Target, a nucleotidyltransferase from Mesorhizobium: MTKLPDATDVDVVVEIPPQFEKYADAAMLRLQVLYPACRIARQDGETAVRSSGCLAEDQFRKDVLHFVYREKIYSETLTLRQALVAAVMIR

Starting nanobody (both chains numbered sequentially): QVQLVESGGGLVQAGGSLRLSCAASGIDLSYSSMAWYRQDPGKQRALVARISIRGSANYDDSVKGRFTISRDNAKNTVHLQMNSLKPEDTAVYYCNAADFLPPGSYWGQGTQVTVSS

All structures and binding effects here are model predictions, not experimental findings.

## Candidate 1

Two edits were made to the binder's CDR3: glutamine in place of Pro103 and arginine in place of Ser105. The predicted outcome for binding was a decline. Pro103 had rested against the target's helical Arg61, Lys62 and Leu65, while Ser105 had hydrogen-bonded to target Glu57. The variant had no reliable placement, and neither edit could be singled out. The starting design remained the current lead.

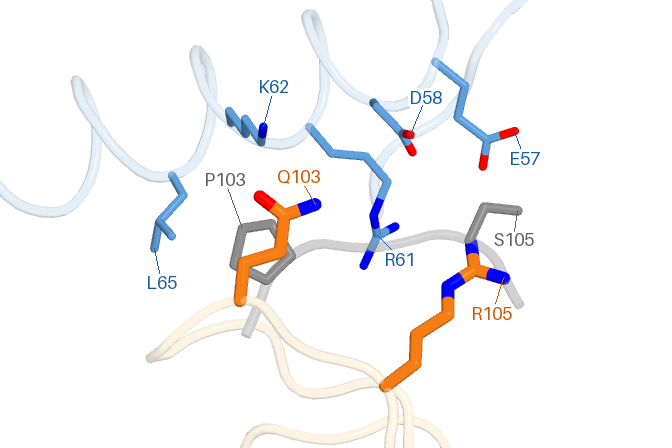
Glutamine in place of Pro103 and arginine in place of Ser105 near target Glu57, Arg61, Lys62 and Leu65, with old side chains gray, new ones orange and target residues blue. Only one of the repeated predictions is pictured each time, with dashes for its possible hydrogen bonds; the text goes by what most predictions agree on, which may be fewer bonds.

## Candidate 2

With threonine in place of Ser33 in CDR1 and leucine in place of Pro103, the predicted binding outlook was negative. Ser33 had only grazed target Glu15. Leucine might have been too bulky for proline's spot on the helix, but the uncertain pose and paired edits left that unresolved.

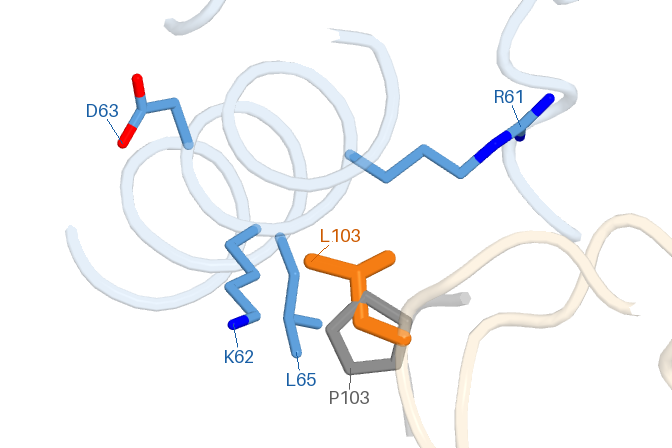
Leucine in place of Pro103, overlaid on the lead's pose near target Arg61, Lys62 and Leu65.

## Candidate 3

Arginine in place of Ser56 in CDR2 had, as its predicted consequence, a loss in complex formation. The serine had made no consistent contact with the target, and the variant could not be placed confidently, so contacts offered no explanation.

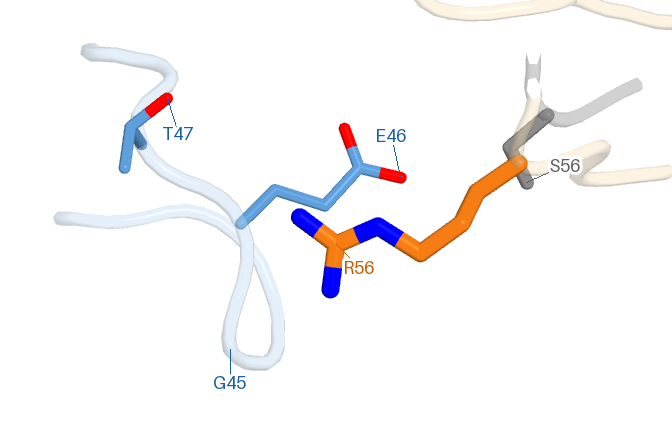
Arginine in place of Ser56, with target Gly45, Glu46 and Thr47.

## Candidate 4

One edit was made in CDR3: valine in place of Ala98. Predicted binding declined. Alanine had just brushed target Arg61. A branched side chain might have crowded the base of the loop, though no dependable pose emerged to show it.

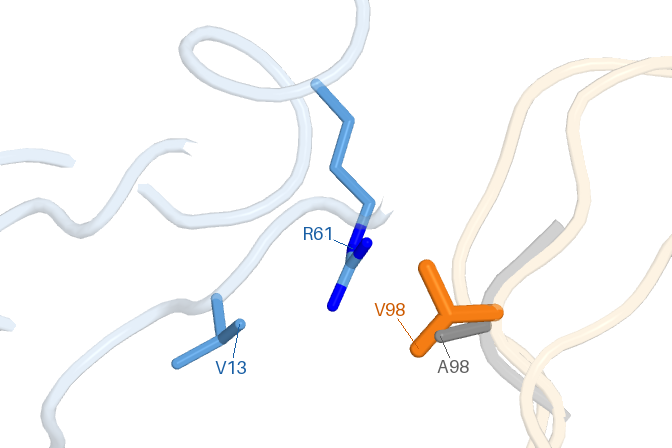
Valine in place of Ala98, overlaid on the lead's pose near target Val13 and Arg61.

## Candidate 5

For histidine in place of Ser33, the computed binding outlook was unfavorable. The pose was uncertain, but the result suggested that the spot beside target Glu15 had little room for a ring.

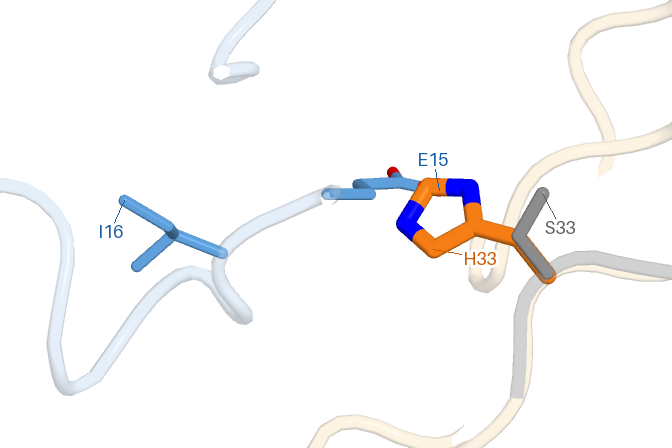
Histidine in place of Ser33, overlaid on the lead's pose near target Glu15 and Ile16.

## Candidate 6

Aspartate in place of Ser33, together with threonine in place of Ser105, brought a predicted loss in complex formation. Aspartate could have repelled target Glu15, while threonine kept a hydroxyl but added bulk near target Glu57. Without a trustworthy pose or separate edits, the cause stayed open.

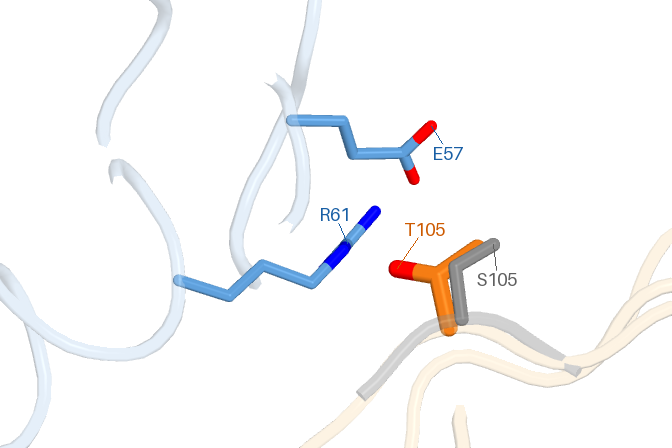
Threonine in place of Ser105, overlaid on the lead's pose near target Glu57 and Arg61.

## Candidate 7

The binder received valine in place of Ile53 in CDR2. The predicted outcome for binding was a decline. Isoleucine had lain against target Glu15 and Pro17, with its backbone hydrogen-bonded to Glu15. Valine, one carbon smaller, plausibly covered less of that surface, although its placement was unreliable.

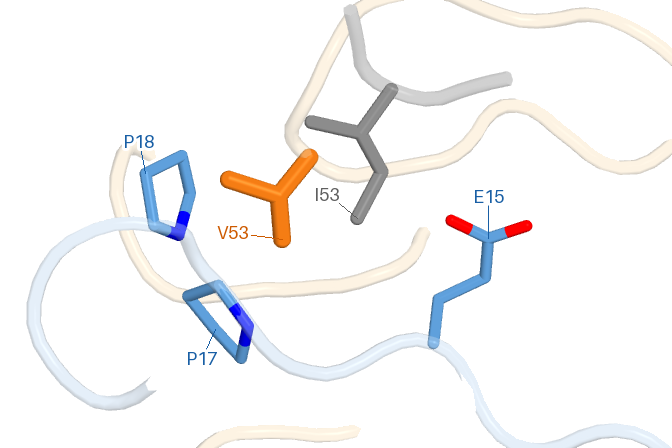
Valine in place of Ile53, with target Glu15, Pro17 and Pro18.

## Candidate 8

With asparagine in place of Ser33, the modelled binding outlook was negative, and the pose was unresolved. Asparagine is neutral and can donate hydrogen bonds, so polarity alone seemed insufficient beside target Glu15. Every replacement tried here had been larger than serine.

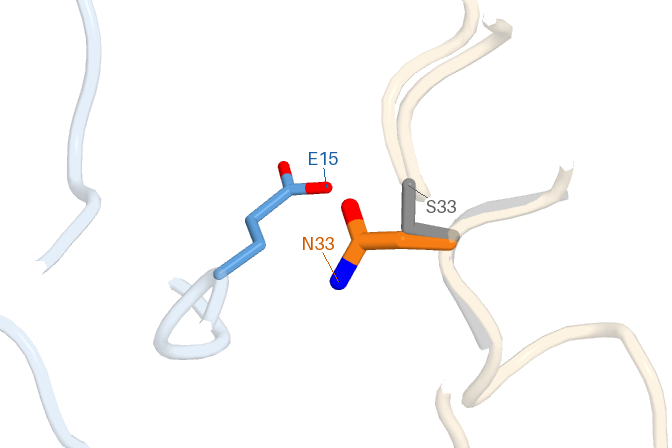
Asparagine in place of Ser33, overlaid on the lead's pose near target Glu15.

## Candidate 9

Isoleucine in place of Ser52 in CDR2 meant a predicted loss in complex formation. Ser52 had also sat at the fringe of target Glu15. A bulky hydrocarbon may have been a poor neighbor for that carboxylate, though no convincing pose supported the idea.

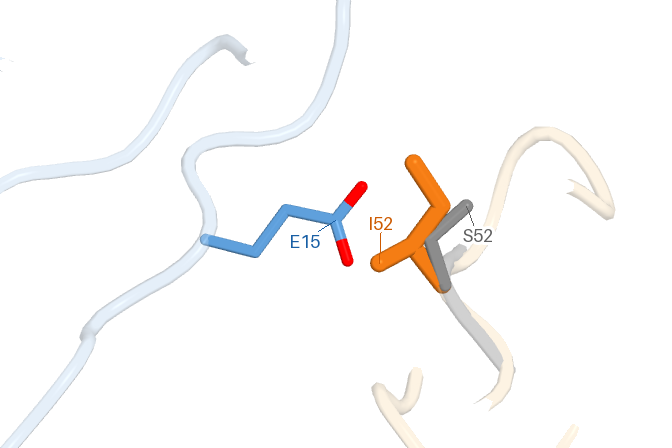
Isoleucine in place of Ser52, overlaid on the lead's pose near target Glu15.

## Candidate 10

Two edits were made in CDR2: leucine in place of Arg54 and tyrosine in place of Asn58. Predicted binding declined, with no settled pose. Arg54 had formed salt bridges with target Glu15 and Glu21, hydrogen-bonded to Thr47 and the Ile16 backbone, and leaned on Pro18. Asn58 had scarcely reached target Glu46. Leucine could supply none of arginine's polar bonds, making it the likelier cause, but it was not tested alone.

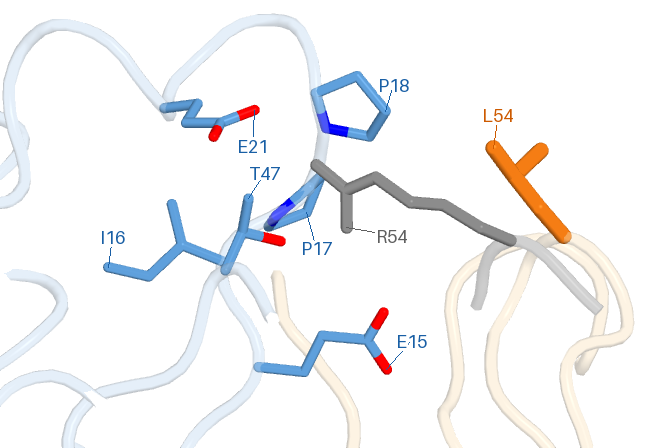
Leucine in place of Arg54, overlaid on the lead's pose near target Glu15, Ile16, Pro18, Glu21 and Thr47.

## Candidate 11

For proline in place of Ala57 in CDR2, the predicted binding outlook was positive. Neither residue made lasting contact with the target, yet the pose shifted. Binder Phe100 gained packing against target Val14, while binder Arg54 lost its hydrogen bond to target Thr47. Proline restricts the backbone and may have acted through loop shape. This candidate became the current lead.

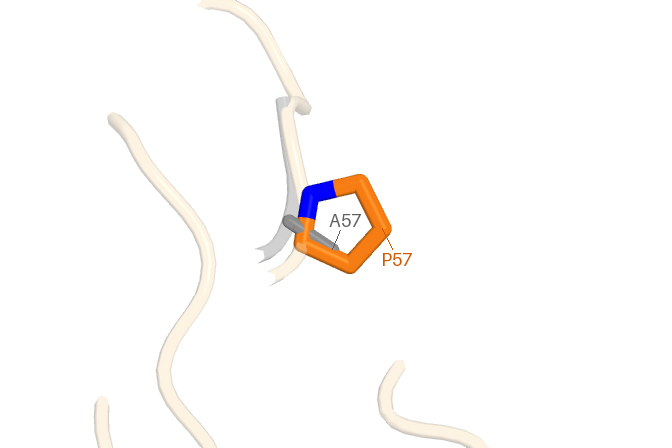
Proline in place of Ala57, with no target residue near enough to draw.

## Candidate 12

Arginine in place of Ser33, with lysine in place of Ser52, produced a large predicted loss in complex formation. Both serines had lightly touched target Glu15. Positive charges might seem suited to a glutamate, but two long side chains may have overcrowded a site already served by binder Arg54. The pose was doubtful and their effects could not be separated, so the current lead was kept.

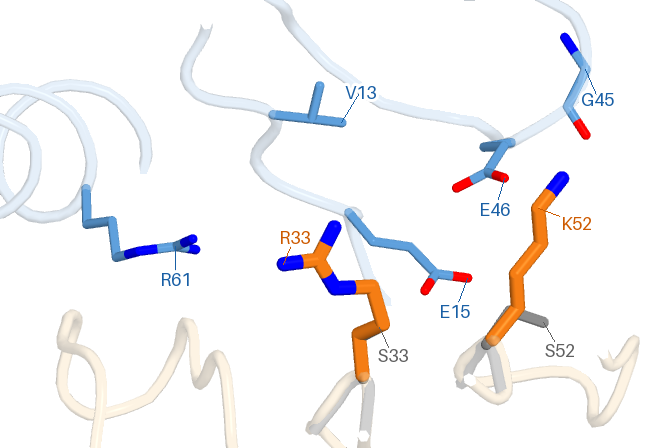
Arginine in place of Ser33 and lysine in place of Ser52, overlaid on the lead's pose near target Glu15, Glu46 and Arg61.

## Candidate 13

Two edits were made in CDR3: alanine in place of Pro103 and arginine in place of Ser105. The predicted outcome for binding was an improvement. Alanine preserved the packing against target Arg61, Lys62 and Leu65. Ser105 had by then been only skimming target Glu57 and Arg61, whereas arginine lay against Glu57 and formed a salt bridge, despite Arg61's like charge nearby. Binder Phe100 lost its contact with target Val14.

Arg105 had also appeared in candidate 1, with glutamine at 103 and without Pro57, so its value may have depended on context. Neither edit earned the credit alone, and both were carried forward in the current lead.

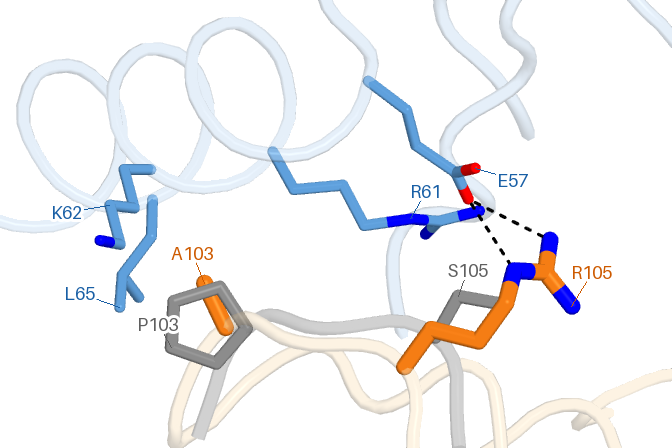
Alanine in place of Pro103 and arginine in place of Ser105, with target Glu57, Arg61, Lys62 and Leu65.

## Candidate 14

With arginine in place of Leu101 in CDR3, the predicted binding outlook was strongly negative. Leucine had made a hydrophobic contact with target Leu65. The variant had no credible pose, but a charged group would plausibly have been costly to bury on that nonpolar patch.

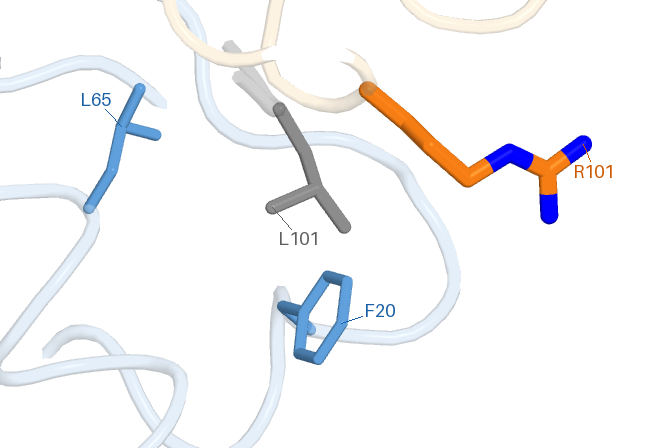
Arginine in place of Leu101, with target Phe20 and Leu65.

## Candidate 15

Leucine in place of Pro102 in CDR3 gave a large predicted gain in complex formation. Neither residue consistently touched the target, but neighboring binder Leu101 traded its contact with target Leu65 for one with Phe20. Removing proline's constraint may have let the loop settle better on the hydrophobic surface. This became the current lead.

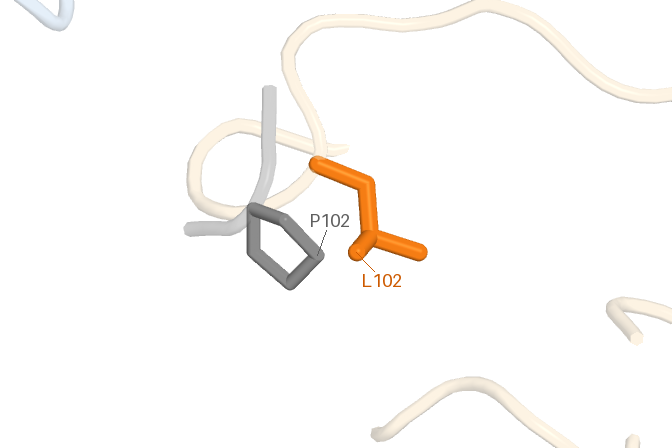
Leucine in place of Pro102, with no target residue within drawing range.

## Candidate 16

An earlier edit was repeated on the current lead: valine in place of Ile53. Predicted binding declined. Valine kept the backbone hydrogen bond to target Glu15 and the packing on Pro17, but no longer packed against Glu15. That glutamate also lost its salt bridge with binder Arg54 and a hydrogen bond that binder Ser33 had by then formed. Isoleucine's extra carbon apparently helped hold this network together.

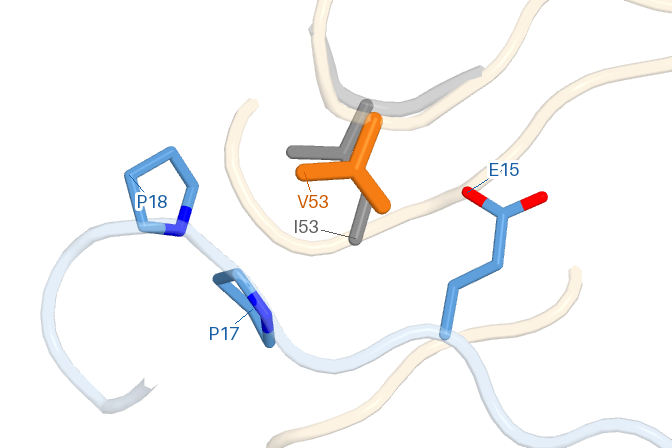
Valine in place of Ile53, beside target Glu15, Pro17 and Pro18.

## Candidate 17

For valine in place of Ala103, the computed binding outlook was negative. Both residues touched target Arg61, Lys62 and Leu65, so the contacts did not explain the difference. A preference for a compact, unbranched residue would fit this result and the earlier paired edits involving glutamine and leucine.

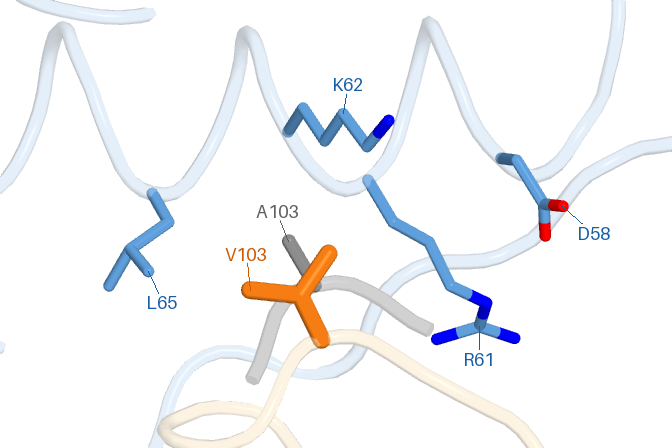
Valine in place of Ala103, with target Asp58, Arg61, Lys62 and Leu65.

## The final design

Candidate 15 was the best overall, carrying Pro57, Leu102, Ala103 and Arg105. Its predicted binding was far better than the starting design's, and its interface was modelled with confidence.

Final sequence: QVQLVESGGGLVQAGGSLRLSCAASGIDLSYSSMAWYRQDPGKQRALVARISIRGSPNYDDSVKGRFTISRDNAKNTVHLQMNSLKPEDTAVYYCNAADFLLAGRYWGQGTQVTVSS

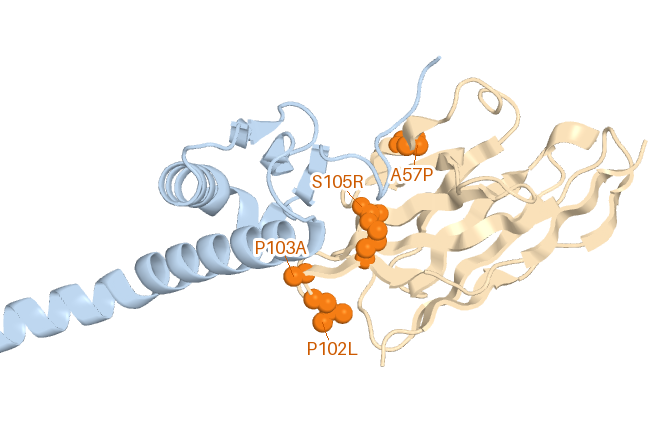
The final complex, with the target pale blue, the binder pale orange and side chains that differ from the start as orange spheres.

## What the predictions favored

At the target's acidic Glu15 and Glu21, the predictions favored binder Arg54, which bridged both and, in the final design, hydrogen-bonded to target Thr47 and the Ile16 backbone. Binder Ile53 and a small hydrogen-bonding Ser33 completed the network around Glu15.

The target's hydrophobic patch suited aromatic and aliphatic side chains. Binder Phe100 covered target Ile16, Pro17, Phe20, Leu65 and Val68, binder Tyr31 met Pro17 and Phe20, and binder Leu101 met Phe20 and Tyr69. Along the helix bearing target Glu57 and Arg61, the favored pairing was a small Ala103 with a positive Arg105. Binder Pro57 and Leu102 appeared to help indirectly, through loop shape.

The predictions argued against enlarging binder positions 33, 52, 98 or 103, shortening Ile53, or putting arginine at 56 or 101. Stripping the charge from Arg54 also looked risky, though that was tested only alongside another edit.